Side-chain replacements in a nanobody against a bacterial DUF2703 protein

Our starting design was a nanobody (VHH) that sat against a bacterial DUF2703 domain-containing protein, using all three CDRs and some framework. Every structure and binding effect here was computed; none was measured. Numbering is sequential along each chain.

Target: MKTIAICWKRLIDGQDRTCPRCDITGETVRSAADQLKKALSELGIEVILKTEALDFPMFSQDPLQSNRIWIGEKPLEEWVGASVGQSPCCDVCADSECRTLSIGDRTFEEIPERLIIQAGLLAAAELFAEEQAGDAR

Starting nanobody: DVQLVESGGGVVQPGGSLRLSCVASGYTSSIKYMGWYRQAPGKEREKVAHIFKSGRISYADSAKGRFTISRDESKNTVYLQMNSLRPEDTAAYYCRASGSDDGETYWGQGTLVTVSS

Computed backbone of the complex, before any changes:
């Protein structure tokens, strides 16, 4: 059975709070993972969603780790050809800026569900291509 | 196109209560979540509460235990019940809606809440 892991990391402070962008993205990543599970199950692909918390010390070292999504071995931005940026966001993040994604002239502070679905479908296609070539990468 | 109209703001004494309403109209089937934000003079807009189509609710720490968000889906209306109001709750309160798949965000024009001693 083939497996696609979707990993989502976000800052959670000592009071179990996350920023509003991560709160919203959490809903979209869960919805997208559920849709991908349904769509890919008939193709022998298991989709696994893993959510990971960053504490504030880890966040402070690299704030752009927060709200980052990995599909398999690649981050979302690589799958969809997006650029990573940042913008001011919330008090949970202190004075740090929060991650954004840009595609063309569109900038997303919250990750749209459709981008996660697109990346999952591309990962599935890559997985089949690697299997046919005899390369397990 | 989604339009949001807030109501229920006003002037109250500390310890008082208000109930805000936000009515959504237009292409409401695209909405994946709604919420309340607030902006005090000279400060950045901050989240108060989110309510998602899934039924999940999240609150800002400043709202927990005092504010309750709820939804009447038959009326496309979201409420914010605000109890035990404090002077620091004085702000313009904005309703927000968003469709998660397109990233489009809709805001109401706001309703003013003043808590004065």
């Amino acid at each position: 059975m083939k497996t696609i892991a979707i990993c989502w990391k976000r800052l959670i402070d000592g009071q179990d709070r996350t920023c509003p962008r991560c709160d919203i993205t959490g809903e979209t990543v869960r919805s997208a993972a559920d849709q991908l599970k349904k769509a890919l199950s008939e193709l022998g692909i298991e989709v696994i969603l893993k959510t990971e918390a960053l504490d504030f010390p880890m966040f402070s070292q690299d704030p752009l780790q927060s709200n980052r999504i990995w599909i398999g071995e690649k981050p979302l931005e690589e799958w969809v050809g997006a650029s990573v940026g940042q913008s001011p966001c919330c008090d949970v993040c202190a004075d740090s800026e929060c991650r954004t994604l840009s595609i063309g002239d569109r900038t997303f502070e919250e990750i749209p569900e459709r981008l996660i679905i697109q990346a999952g479908l591309l990962a599935a296609a890559e997985l089949f291509a690697e299997e046919q070539a005899g390369d397990a990468r | 196109d989604v339009q949001l109209v807030e109501s229920g703001g006003g002037v109250v004494q500390p310890g008082g209560s208000l109930r805000l309403s936000c009515v959504a109209s237009g292409y409401t089937s695209s909405i994946k979540y709604m919420g309340w934000y607030r902006q005090a003079p000279g400060k950045e807009r901050e989240k108060v509460a989110h309510i998602f189509k899934s039924g999940r609710i999240s609150y800002a720490d400043s709202a927990k235990g005092r504010f309750t968000i709820s939804r009447d889906e038959s009326k496309n209306t979201v409420y914010l019940q605000m109890n035990s109001l404090r002077p620091e709750d004085t702000a313009a309160y904005y309703c927000r809606a968003s469709g998660s798949d397109d990233g489009e965000t809709y805001w109401g024009q706001g309703t003013l809440v003043t808590v004065s001693s």

Picture two patches. At the first, CDR2 lay across a target helix: binder H50 and F52 covered target I24, while binder S54, R56 and S58 made polar contacts with the flanking acids, D23 and E27. At the second, CDR3 ran along the target from R106 to R114, with binder R96 pairing with target E110. Each design was built on and compared with the best so far, which we call the reference.

1. We begin with S98T/T105V in CDR3. S98 had no lasting target contact, and T105 only grazed target E110. Predicted binding was reduced. The variant could not be placed reliably on the target, and such sparse original contacts did not explain the loss.

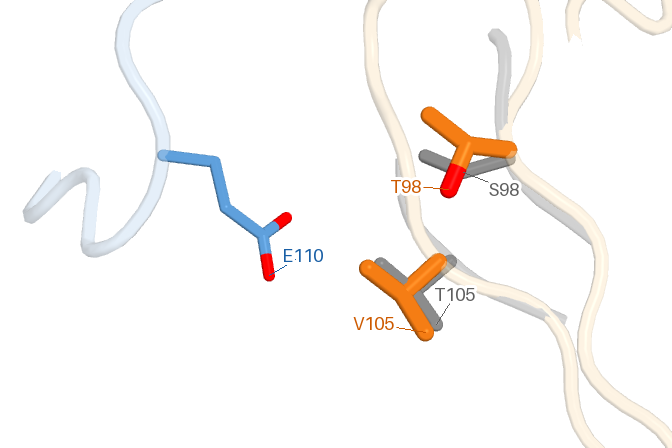
S98T/T105V overlaid on the earlier pose near target E110, with old side chains gray, new ones orange and target residues blue. The close-ups each come from a single predicted structure, whose polar contacts are dashed; a bond that most other predictions lack is treated as absent in the text.

2. F52R replaced a ring that rested on target D23, I24 and E27. Computed binding went down, and no dependable binding position emerged. Arginine looks attractive beside two acids, but covering the nonpolar I24 probably mattered more.

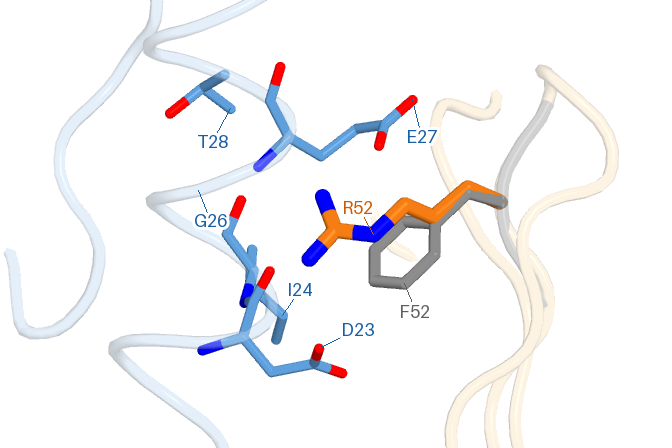
F52R overlaid on the earlier pose, with target D23, I24, G26, E27 and T28.

3. F52Y added a hydroxyl to that same ring over target D23, I24 and E27. This was predicted to be strongly deleterious. With no trustworthy complex to inspect, we can only infer that the hydroxyl lacked room or was costly to bury.

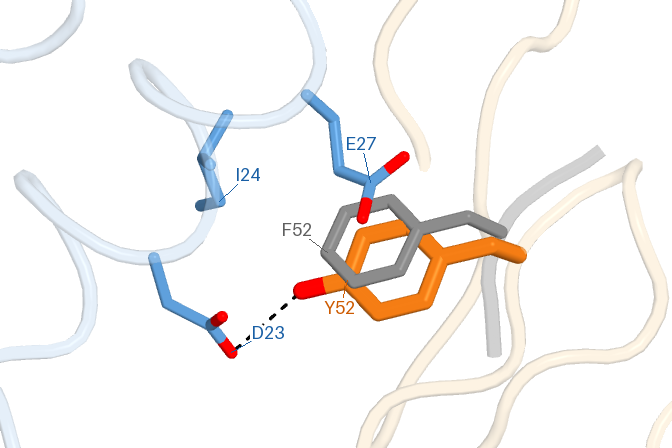
F52Y beside target D23, I24 and E27.

4. H50R/S100I involved both patches. H50 lay against target P20, D23 and I24 and hydrogen-bonded to D23; S100 bonded to target E113 through backbone and side chain. Computed binding fell sharply, leaving the new contacts uncertain. Either larger side chain could have disturbed a close, hydrogen-bonded fit.

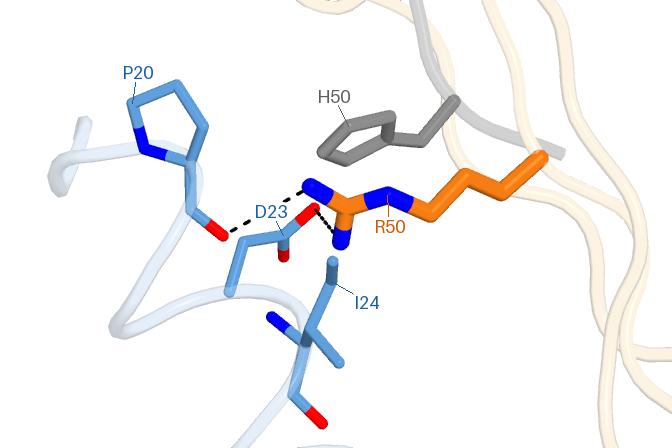
H50R with target P20, D23 and I24.

5. In S54G/S58G, the two serines had hydrogen-bonded to target E27 and D23, respectively. The design underperformed in silico and had no well-defined placement. Glycine removes those hydroxyls and loosens the backbone, and either effect might have been responsible.

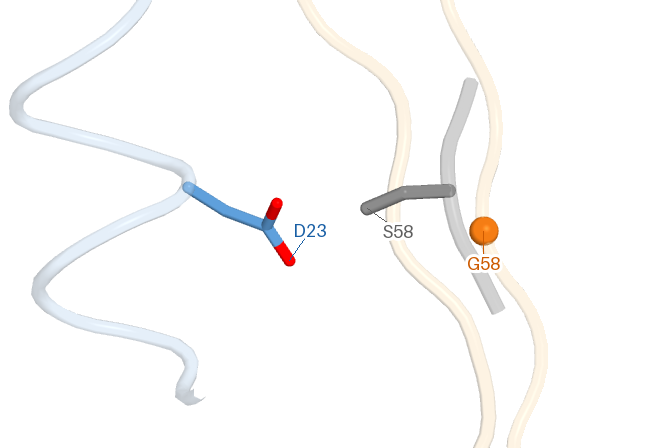
S58G next to target D23.

6. R56L replaced an arginine that formed salt bridges with target D23 and E27 and bonded to the D23 backbone. Predicted binding was greatly reduced. The new geometry was unresolved, but leucine can supply neither the charge nor the hydrogen bond, a likely explanation.

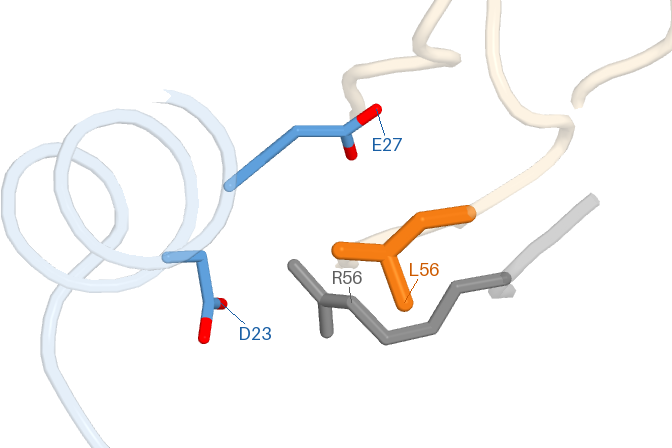
R56L with target D23 and E27.

7. H50Y/F52K changed two residues that together covered target P20, D23, I24 and E27. The pair was predicted to be deleterious, with no convincing complex. Lysine may have suited I24 as poorly as arginine had, although the tyrosine's share was unknown.

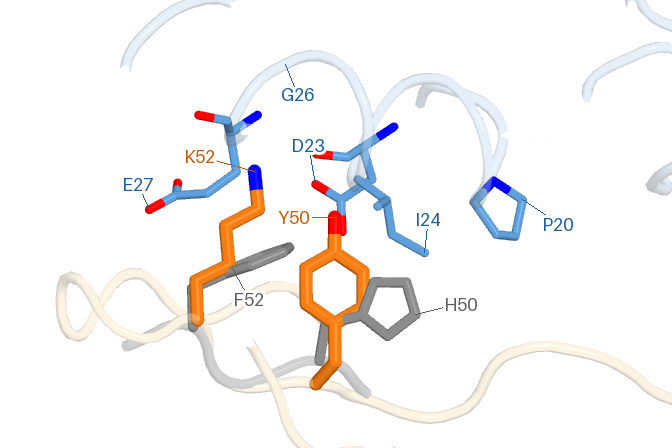
H50Y/F52K overlaid on the earlier pose, with target P20, D23, I24, G26 and E27.

8. Next came F52Y/S58H, altering the ring on the target helix and a serine bonded to target D23. Computed binding dropped steeply, and the orientation was uncertain. Tyrosine alone had already been very costly, so we learned little about histidine except that it brought no rescue.

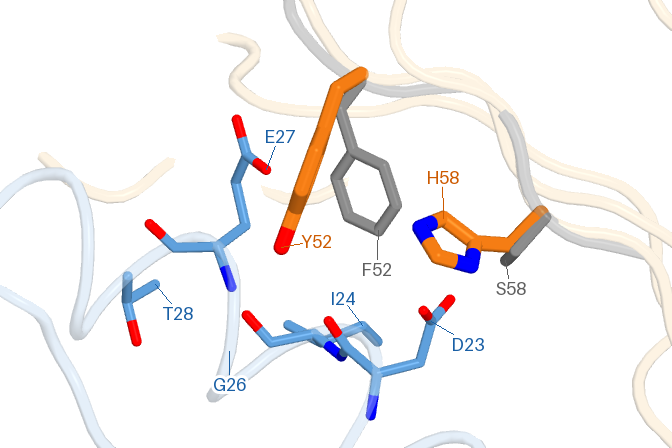
F52Y/S58H overlaid on the earlier pose, with target D23, I24, G26, E27 and T28.

9. H50R/D102Q replaced the histidine over target P20, D23 and I24, along with an aspartate whose backbone bonded to target R106. It underperformed badly in silico and yielded no reliable contacts. Both designs containing H50R had now suffered, suggesting that arginine fitted poorly there, though it was never tested alone.

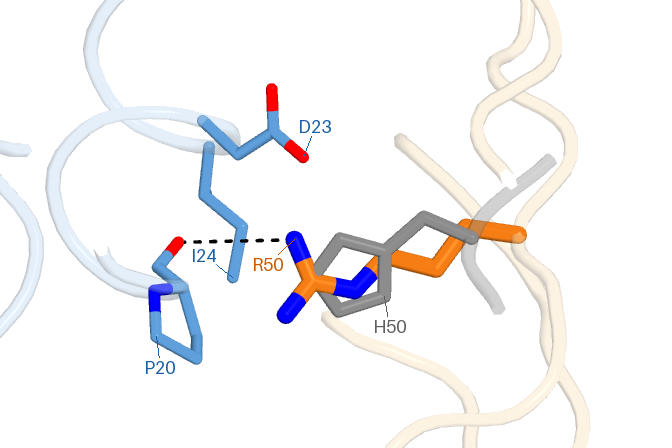
H50R against target P20, D23 and I24.

10. With the starting design still the reference, K53S changed a CDR2 lysine that had no persistent target contact. Predicted binding was improved, and this became the reference. Serine made no steady contact either, but binder Y33 and T105 now settled against target E110, with Y33 adding a hydrogen bond. The benefit was presumably indirect, perhaps through a shift in how the loops sat.

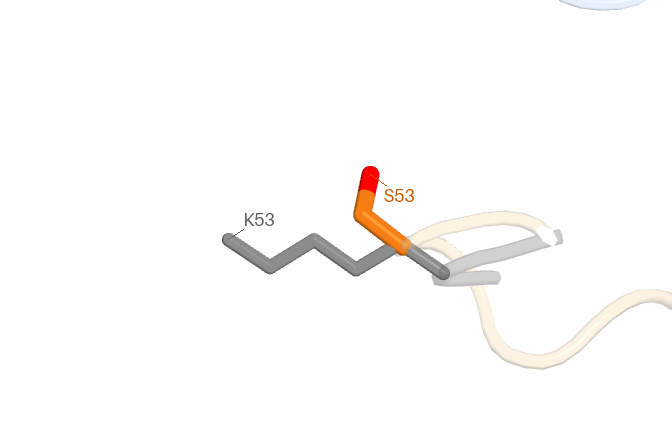
K53S, with no target residue near enough to be drawn.

11. R56K/S98T made two conservative replacements. R56 bridged target D23 and E27 near the target's positive R30, while S98 brushed target E110. Computed binding went far down, and no clear arrangement was found. Both positions had appeared in earlier losses, so the cause was ambiguous, but lysine may have been unable to span two acids as arginine's broad guanidinium group did.

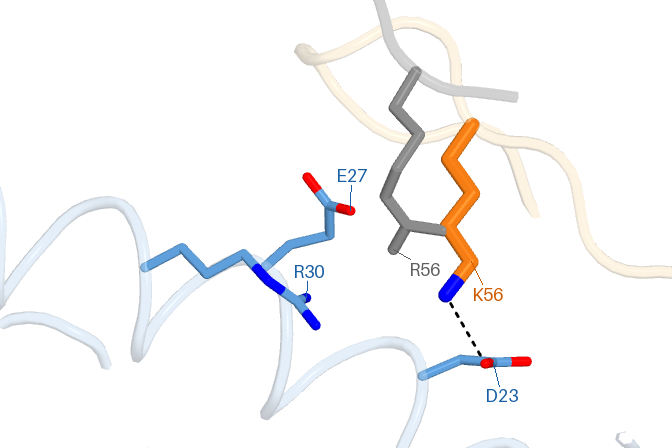
R56K with target D23, E27 and R30.

12. K32L/D101W exchanged two charged residues for hydrophobic ones. K32, in CDR1, by now only skimmed target T28, I111 and E113, and the D101 backbone bonded to target R114. The pair was predicted to be strongly beneficial, and both joined K53S in the reference. L32 leaned on target E27, while W101 lay against target R114 and I117 and made backbone-to-backbone hydrogen bonds with E113 and R114. The added packing probably outweighed losses elsewhere, including the polar links from binder K47 and H50 to target D23.

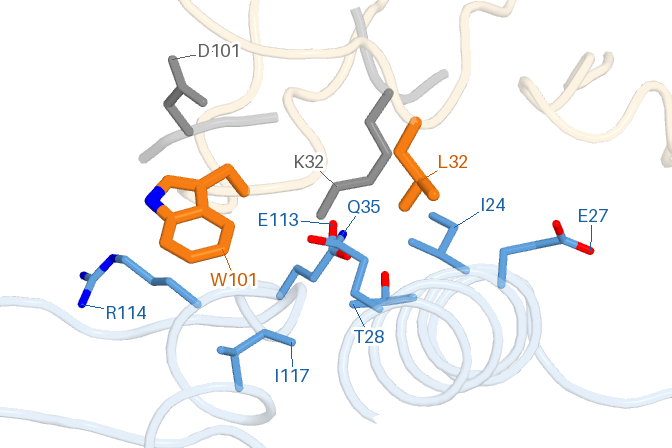
K32L/D101W among target I24, E27, T28, Q35, E113, R114 and I117.

13. W101Y put a smaller aromatic where tryptophan had covered target R114 and I117. Predicted binding was much reduced, so tryptophan stayed. Tyrosine held on to R114 but lost I117 and the backbone bond to E113, and binder S98 lost a hydrogen bond to target E110. This single replacement showed that position 101 mattered, probably because the larger indole could reach I117.

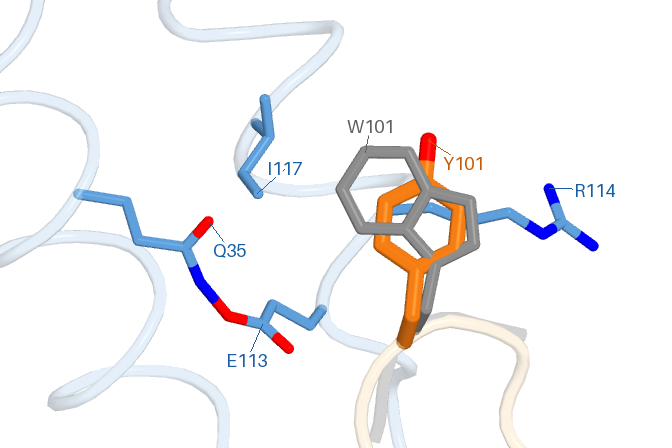
W101Y with target Q35, E113, R114 and I117.

14. S98G/T105I acted around target E110, which by then hydrogen-bonded to S98 and touched T105. The design outperformed the reference in silico and took its place. G98 hardly reached E110, and I105 kept the packing, so the contacts offered no clear explanation. Compared with S98T/T105V in design 1, less bulk at 98 may have let CDR3 settle, or isoleucine may have buried more surface.

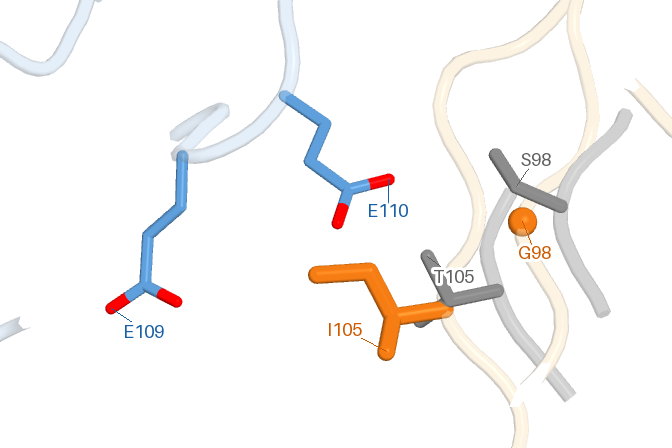
S98G/T105I beside target E109 and E110.

15. F52L/E104D trimmed two side chains: F52, on target D23, I24 and E27, and E104, which formed a salt bridge with target R106. Computed binding went down, and neither was kept. D104 preserved the bridge, but L52 no longer reached D23, and binder R56 lost its bridge to E27. Although binder H50 regained contacts, the result suggested that leucine covered the helix less well than the flat ring.

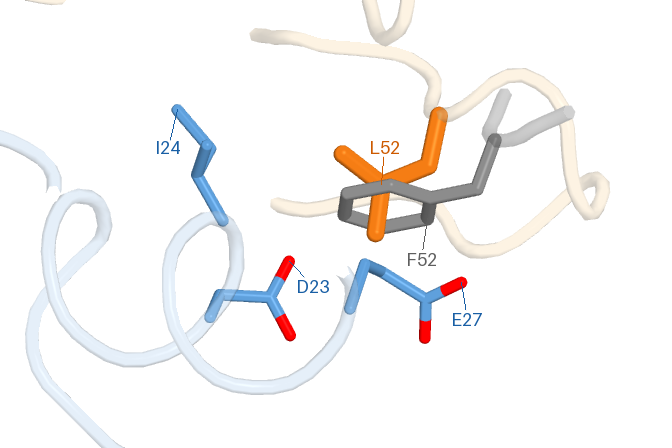
F52L with target D23, I24 and E27.

16. G103E added an acidic side chain where glycine had lightly touched target E110 and P112. It was predicted to be deleterious, and the reference stood. E103 rested on target F108 and hydrogen-bonded with R106, E109 and E110, but brought its negative charge close to that of E110. Binder Y33 lost its hold on E110, and W101 its backbone bond to target E113. Repulsion and these losses apparently cost more than the new contacts returned.

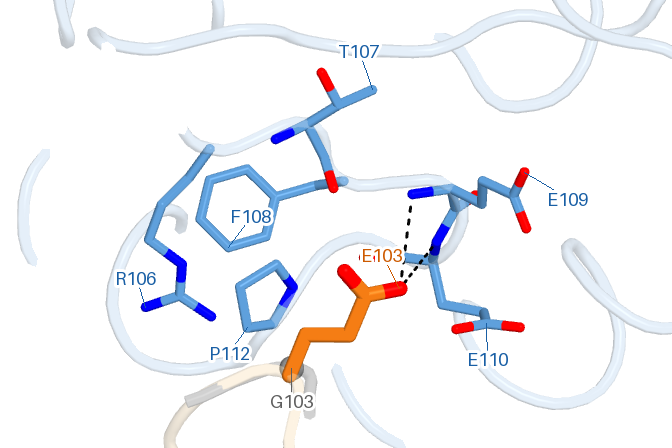
G103E with target R106, T107, F108, E109, E110 and P112.

The best overall was design 14, carrying K32L/K53S/S98G/D101W/T105I. Its predicted binding was greatly improved over the start, and its interface was modelled with confidence.

Final nanobody: DVQLVESGGGVVQPGGSLRLSCVASGYTSSILYMGWYRQAPGKEREKVAHIFSSGRISYADSAKGRFTISRDESKNTVYLQMNSLRPEDTAAYYCRAGGSWDGEIYWGQGTLVTVSS

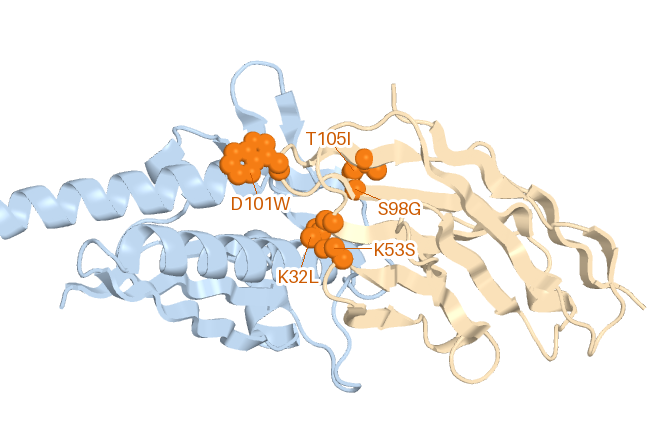
The whole final complex, with the target pale blue, the binder pale orange and side chains that differ from the start as orange spheres.

So what did this target want? At its D23, I24 and E27 helix, the predictions favored a binder with phenylalanine at 52 and arginine at 56, supported by H50 and the serines at 54 and 58. At target E113, R114 and I117, they favored tryptophan at 101 and backbone pairing through 100 and 101. Around target E110, the preferred design offered a salt bridge from R96 and a hydrogen bond from Y33. Serine at 53 seemed to help indirectly, whereas L32, G98 and I105 were supported only as members of pairs.

The predictions argued against a charged, hydroxylated or smaller side chain at binder position 52, against giving up arginine at 56, and against glutamate at 103 beside target E110. Less certainly, they disfavored arginine at 50 and threonine at 98. Even on this highly charged surface, they favored well-fitted nonpolar packing with a few precisely placed charges.